The starting design was a nanobody set against a largely helical face of an anti-sigma factor antagonist from Desulfobacterales.

Target sequence: MELSKKDVDGTVVVSVRGKLDTVAASEFEKYIVEQVDKSENSLIVNMSELIYIASAGLRAVLAATKKLREKQKDILLVGLQKTVKDVFKIAGFLSFCKVFDTEESALEQI

Starting nanobody: QVQLVESGGGVVQPGRSLRLSCAASGSVSIIDIMGWYRQAPGKQRELVASIFLELDLTNYADSVKGRFTISRDNSKNTMYLQMNSLKPEDTAVYYCYALSLGGIAISPENVPLYWGQGTQVTVSS

A model of the two together, with the target as the first chain:
């Protein structure tokens, strides 16, 4: 799993690549929660190069969502591959997270 | 294994209230998300409300916001849906569901998703 971040006009965009397995999930959670704690804006997470996510990774996304909602902000997920998106639909996660095809479309909603 | 049993459905007049219950049994400690779907005749099953249990993070369909409240009683492993100001368009079979986020991977074939058998809610004059 590889993590990176960039700032686009005051909004942090986190990119996650590879496999977000159970071992990687704690590192991922710490990384995104740190960005939520430092920022006054919504968080964009680009998952377009994410090929696998364990349930602990999904839990990390929901934990970040709760923290952002306490600030009246959202988590915006970009580029979910179809298999991951279908899991989100079946599990009802789309009711907790905003989902976009591109970073540009997510940025327009901020 | 998790088993879900709904109750509390019935026939009511518009503007009245019902409270649905969903009792969970079996391996209930593995449940991370619970919620309600409904399916009206000739329509697809749609999400009504959900709760992420560890965080008490709730969500509602736009059509029920302000009228429906999801809650739970941890001592009885029971989830509730309080349905106020009922409308004819709320008529449907209501299904309790539960999801476990445990395990190594999630895919459509391996999602540990559990469904109740459903309870009928009918809102008519």
């Amino acid at each position: 799993m590889e993590l990176s971040k960039k700032d686009v006009d005051g909004t942090v965009v986190v990119s996650v690549r590879g496999k977000l397995d159970t071992v990687a999930a704690s590192e991922f959670e710490k990384y995104i929660v740190e960005q939520v704690d430092k920022s006054e804006n919504s968080l964009i997470v680009n998952m377009s190069e994410l090929i696998y996510i364990a349930s602990a990774g999904l839990r990390a996304v929901l934990a970040a969502t709760k923290k952002l909602r306490e600030k009246q902000k959202d988590i915006l997920l970009v580029g979910l591959q179809k298999t991951v998106k279908d899991v989100f639909k079946i599990a009802g996660f789309l009711s907790f997270c905003k989902v976009f095809d591109t970073e540009e479309s997510a940025l327009e909603q901020i | 294994q998790v088993q879900l049993v709904e109750s509390g459905g019935g026939v009511v007049q518009p503007g009245r209230s019902l409270r649905l219950s969903c009792a969970a049994s079996g391996s209930v400690s593995i449940i991370d998300i619970m919620g309600w779907y409904r399916q009206a005749p000739g329509k697809q099953r749609e999400l009504v409300a959900s709760i992420f249990l560890e965080l008490d993070l709730t969500n509602y369909a736009d059509s029920v916001k302000g009228r429906f409240t999801i809650s739970r009683d941890n001592s009885k492993n029971t989830m509730y849906l309080q349905m106020n100001s009922l409308k004819p368009e709320d008529t449907a079979v209501y299904y309790c569901y539960a999801l476990s986020l445990g395990g190594i991977a999630i895919s459509p074939e391996n999602v540990p998703l559990y469904w109740g058998q459903g309870t009928q809610v009918t809102v008519s004059s």

Residues are numbered sequentially along each chain, not by an antibody scheme. In CDR1, Asp32 formed a salt bridge with the target's Arg59, and Ile33 rested on its Phe93. CDR2 laid Phe52, Leu55 and Leu57 along the target helix running from Arg59 to Arg69, while CDR3 covered the target's Tyr52, Ser55, Leu58, Val87, Ile90 and Ala91. All structures and binding effects here were computed, and only experiments could confirm them.

The first design put phenylalanine in place of Ile33 and glutamate in place of CDR3's Ala105, and predicted affinity increased. Phe33 traded the target's Phe93 for Leu62 and Phe96, while Glu105 leaned on the target's Tyr52 as alanine had. A larger ring plausibly suited that hydrophobic patch, but the two effects could not be separated. Both edits entered the current lead.

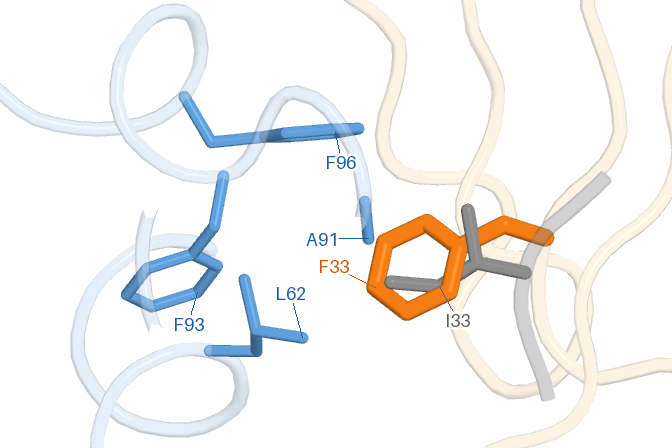
Phenylalanine in place of Ile33, with the old side chain gray, the new one orange and the target's Leu62, Ala91, Phe93 and Phe96 blue. Here and below, any dashes link polar atoms that lie close in one sampled model; some don't hold up in repeat predictions, and the text doesn't count them.

Tryptophan in place of Leu57 was disfavored by the calculation. Leucine had touched the target's Leu62, Thr65, Lys66, Arg69 and Phe96. The indole lost Leu62 and Lys66, and the binder's neighboring Thr58 lost its backbone hydrogen bond to Arg69. The bulkier group probably fitted less closely against the helix.

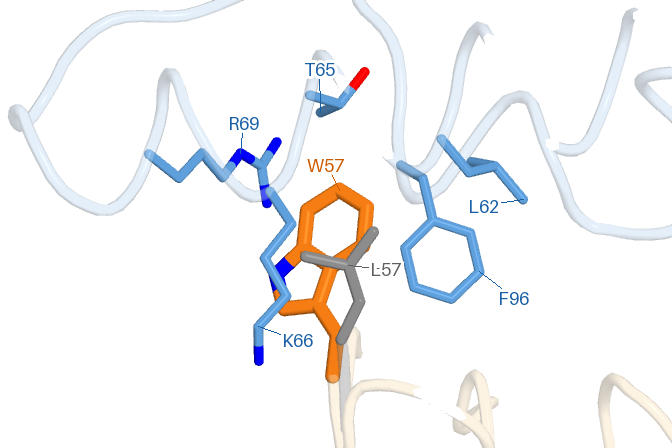
Tryptophan in place of Leu57, beside the target's Leu62, Thr65, Lys66, Arg69 and Phe96.

With tyrosine in place of Leu57, predicted affinity decreased. The ring gave up the target's Thr65 and Arg69, and the nanobody shifted, pulling Phe33 off the target's Leu62 and Phe96. Accommodating tyrosine seemed to disturb packing elsewhere, and leucine stayed.

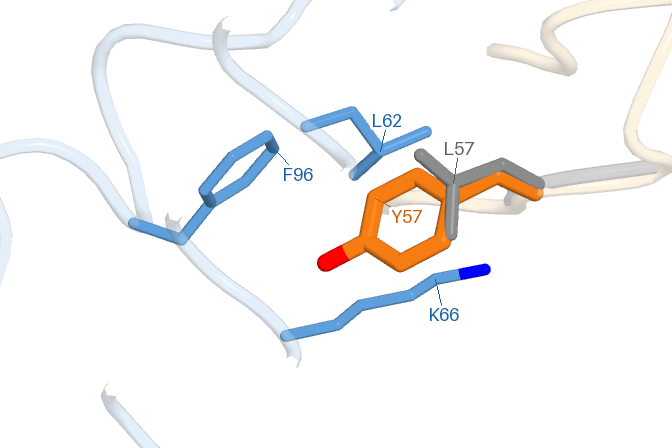
Tyrosine in place of Leu57, near the target's Leu62, Lys66 and Phe96, with the old binder overlaid on the new pose.

Glycine in place of Ile104, in CDR3, raised predicted affinity. Isoleucine had only grazed the target's Ser55, whereas glycine hydrogen-bonded to it backbone to backbone. The binder's Gly102 also gained bonds to Ser55 and Arg59. Removing the side chain likely let the loop settle against the start of the helix. This design became the current lead.

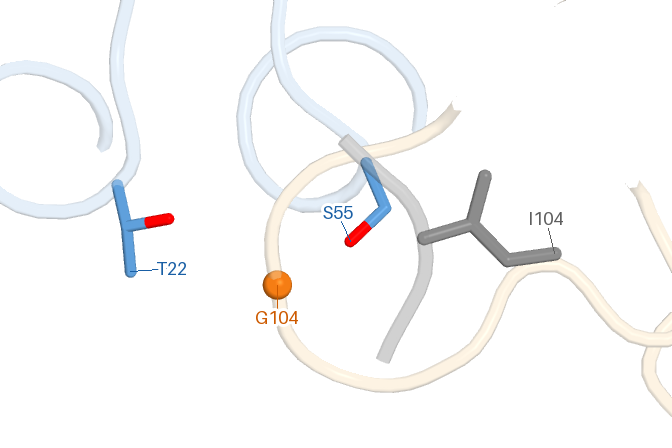
Glycine in place of Ile104, near the target's Thr22 and Ser55, with the old binder overlaid.

The next design had aspartate in place of Leu55 and alanine in place of Gly102, and predicted affinity fell sharply. Asp55 formed a salt bridge with the target's Lys66 but abandoned Leu62 and Ala63, and Ala102 lost glycine's bonds to the target's Ser55 and Arg59. Either loss could have contributed, and neither edit was kept.

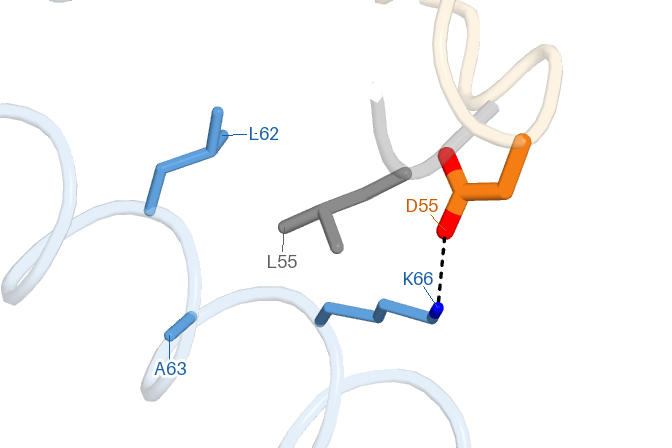
Aspartate in place of Leu55, beside the target's Leu62, Ala63 and Lys66.

Lysine in place of Pro112, in CDR3, was strongly favored by the calculation. Neither residue made lasting contact with the target, but the pose changed. Phe33 moved off the target's Phe96 and reached Val87, the binder's Tyr37 and Ser50 bonded to the backbone of Ile90 and Ala91 respectively, and Asp32 lost its salt bridge. Removing proline's backbone constraint may have allowed this reseating. The design took over as the current lead.

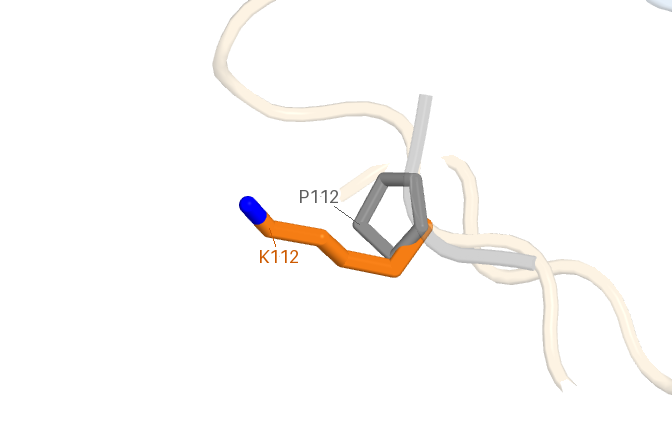
Lysine in place of Pro112, with the old binder overlaid and no target residue close enough to draw.

Aspartate in place of Glu105, together with serine in place of Pro108, lowered predicted affinity. Asp105 preserved both the packing and the backbone bond with the target's Tyr52, but Ser108 scarcely reached the target's Thr83, where proline had rested. Losing the ring's surface or rigidity was a possible cause, though neither edit was tested alone.

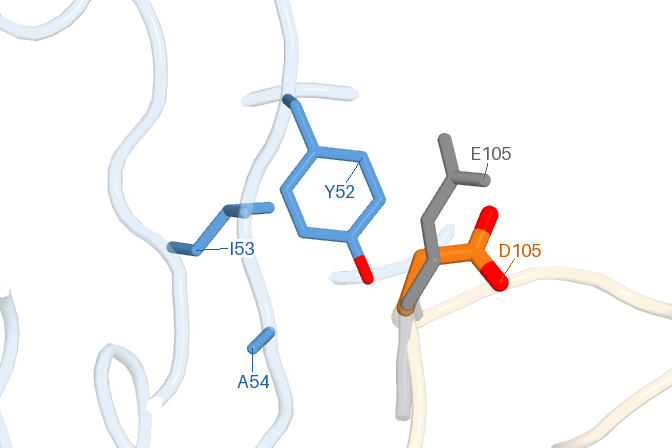
Aspartate in place of Glu105, near the target's Tyr52, Ile53 and Ala54.

Aspartate in place of Leu55, now by itself, produced a large decrease in predicted affinity. Leucine's packing on the target's Leu62 and Ala63 and its backbone bond to Lys66 gave way to a salt bridge with Arg59, and the pose shifted. Despite the basic residues nearby, a charge pair apparently could not replace hydrophobic cover.

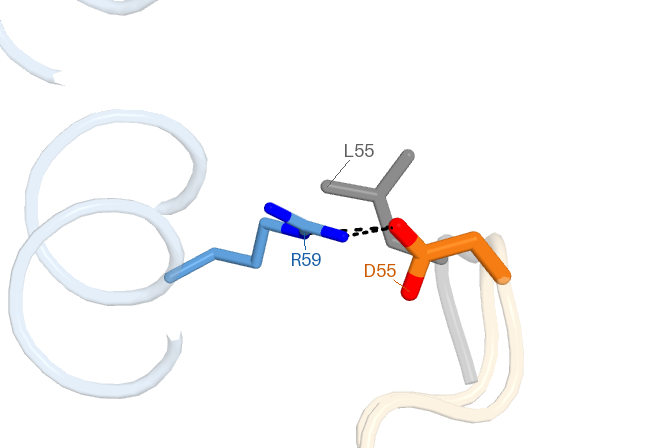
Aspartate in place of Leu55, with the target's Arg59 and the old binder overlaid.

The calculation disfavored arginine in place of both Tyr97 and Leu113. These CDR3 residues had each packed against the target's Ile90. Arg97 made no steady contact, Arg113 bonded only to Ile90's backbone, and the binder moved. Charged groups were probably poor partners for that nonpolar side chain.

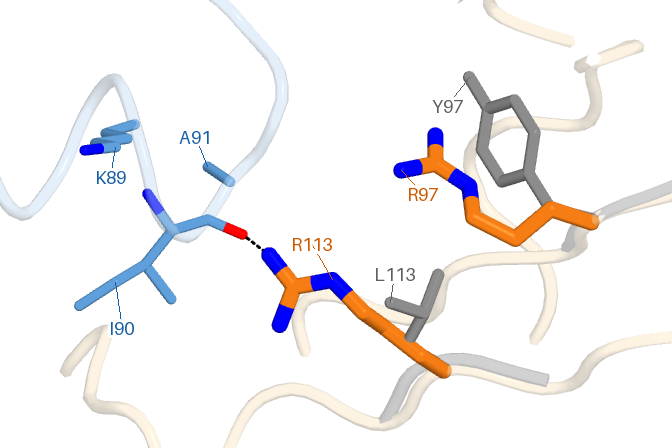
Arginine in place of Tyr97 and Leu113, near the target's Lys89, Ile90 and Ala91, with the old binder overlaid.

Predicted affinity declined with serine in place of Gly104. The backbone bond to the target's Ser55 survived, so local contacts did not explain the result. The pose changed, however, taking Phe33 away from the target's Val87 and Ala91. Since glycine had also outperformed isoleucine, the loop may have needed its conformational freedom.

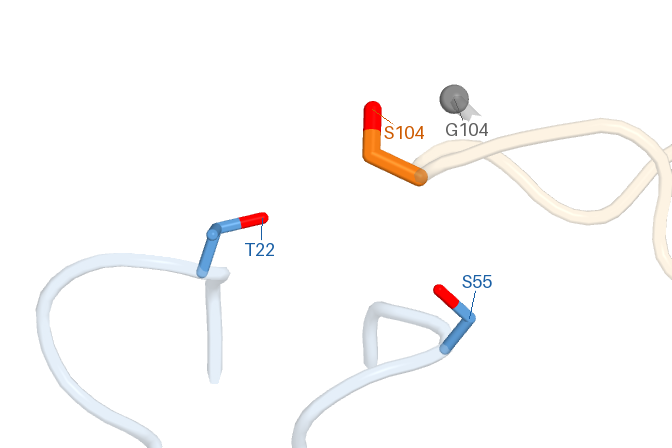
Serine in place of Gly104, near the target's Thr22 and Ser55, with the old binder overlaid.

Histidine in place of Phe33 was strongly disfavored by the calculation. Phenylalanine had nestled among the target's Leu62, Val87, Ala91 and Phe93. In a shifted pose, histidine merely touched Gly92 and bonded to Ala91's backbone, while the binder's Tyr37 and Ser50 lost their hydrogen bonds. The smaller, polar ring seemed ill suited to this hydrophobic cluster.

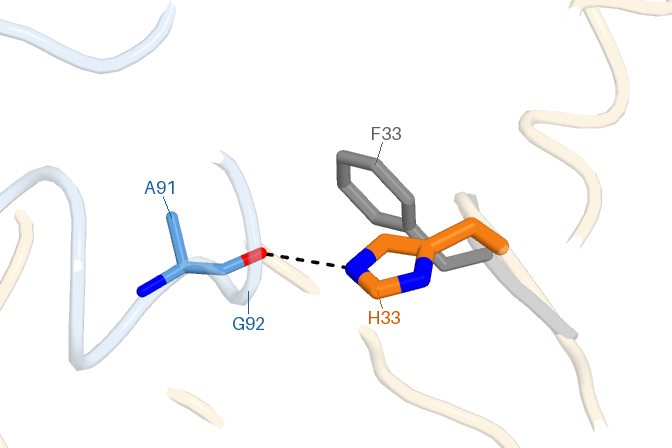
Histidine in place of Phe33, beside the target's Ala91 and Gly92, with the old binder overlaid.

Arginine in place of Leu113, with Tyr97 retained, decreased predicted affinity. Packing on the target's Ile90 again became a bond to its backbone, and as the binder moved, Tyr37 lost its own bond there. This edit alone was thus enough to incur a penalty, probably by removing nonpolar contact.

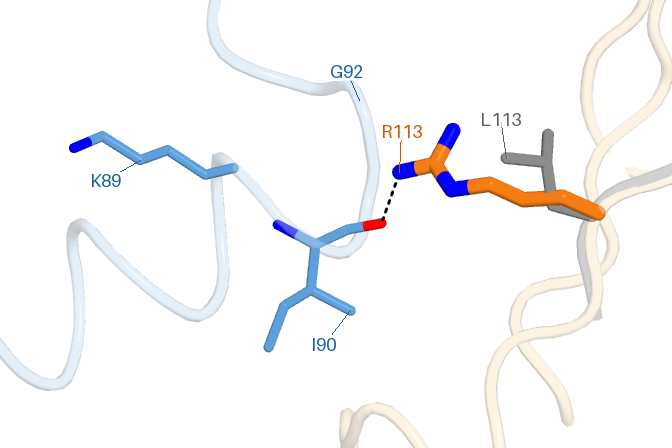
Arginine in place of Leu113, near the target's Lys89, Ile90 and Gly92, with the old binder overlaid.

Another design combined isoleucine in place of Phe33 with glutamine in place of Leu113, and predicted affinity went down. The pose shifted, Ile33 reached only the target's Gly92 and Phe93, and Gln113 let go of Ile90. Both changes thinned the hydrophobic packing, so neither could be singled out.

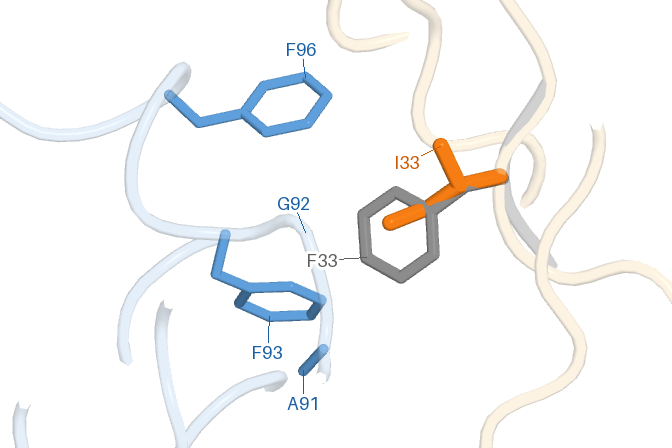
Isoleucine in place of Phe33, near the target's Ala91, Gly92, Phe93 and Phe96, with the old binder overlaid.

Phenylalanine in place of Leu57 and lysine in place of Asn59 left predicted affinity essentially unchanged. Phe57 exchanged the target's Leu62 for Thr65 and Phe96. Lys59 stayed against the target's Phe93 and Phe96 but hydrogen-bonded to Ser95 instead of Gly92's backbone. Gains and losses may have balanced, and the current lead stood.

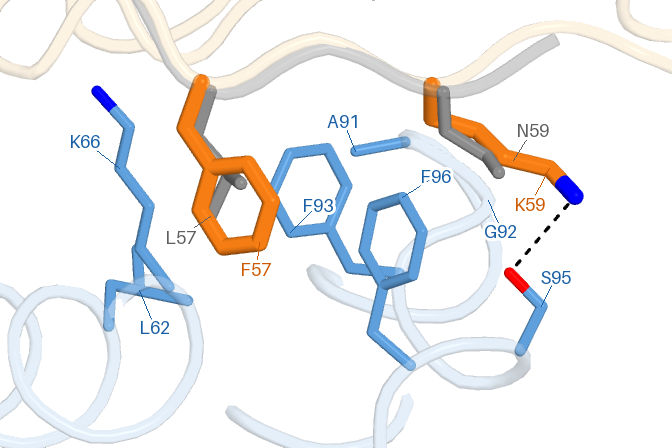
Phenylalanine in place of Leu57 and lysine in place of Asn59, near the target's Leu62, Lys66, Gly92, Phe93, Ser95 and Phe96.

With methionine in place of Leu101 and aspartate in place of Ser107, both in CDR3, predicted affinity dropped steeply. Met101 kept the target's Ser55 and Leu58 but exchanged Val87 for Arg59, and Phe33 also lost Val87. Asp107, like serine, only brushed the target near Thr83. Reduced packing on Val87 may have mattered, although the new charge could also have contributed.

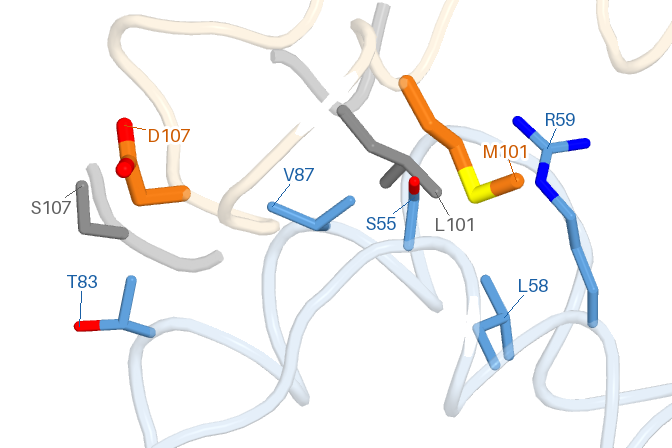
Methionine in place of Leu101 and aspartate in place of Ser107, near the target's Ser55, Leu58, Arg59, Thr83 and Val87.

Leucine in place of Glu54, in CDR2, made little difference to predicted affinity. It retained the packing against the target's Arg59 but could not form glutamate's salt bridge. The binder's Asp32 paired with that arginine instead, perhaps compensating, and the edit was not adopted.

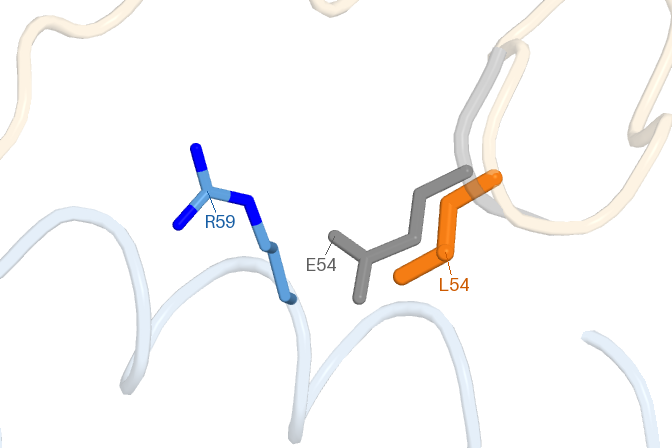
Leucine in place of Glu54, beside the target's Arg59.

The best design overall was the one that introduced Lys112, carrying Phe33, Gly104 and Glu105 from earlier edits. Its interface was modelled with confidence, and its predicted affinity was far above that of the start.

Final nanobody: QVQLVESGGGVVQPGRSLRLSCAASGSVSIIDFMGWYRQAPGKQRELVASIFLELDLTNYADSVKGRFTISRDNSKNTMYLQMNSLKPEDTAVYYCYALSLGGGEISPENVKLYWGQGTQVTVSS

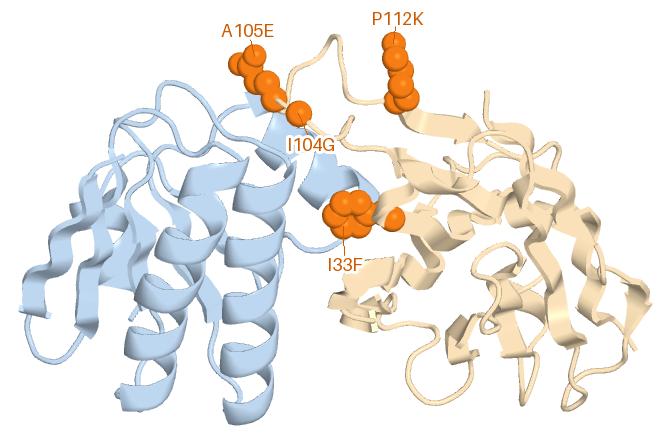
The final complex, with the target pale blue, the binder pale orange and side chains that differ from the start as orange spheres.

The predictions favored hydrophobic cover of this target. On the binder, that meant phenylalanine at 33 against the target's Leu62, Val87, Ala91 and Phe93, leucines at 55 and 57 along the helix bearing Leu62, and Tyr97 and Leu113 over the target's Ile90. The binder's Leu101 and Ile106 added cover on the target's Leu58, though neither was varied alone. The calculation also preferred glycine at binder position 104, bonded to the target's Ser55 backbone, and lysine over proline at 112, apparently for the pose it allowed.

The binder edits to avoid were histidine at 33, aspartate at 55, tryptophan or tyrosine at 57, a side chain at 104 and arginine at 113. Salt bridges to the target's Arg59 or Lys66 appeared in many disfavored designs and, in these predictions, did not make up for lost nonpolar packing.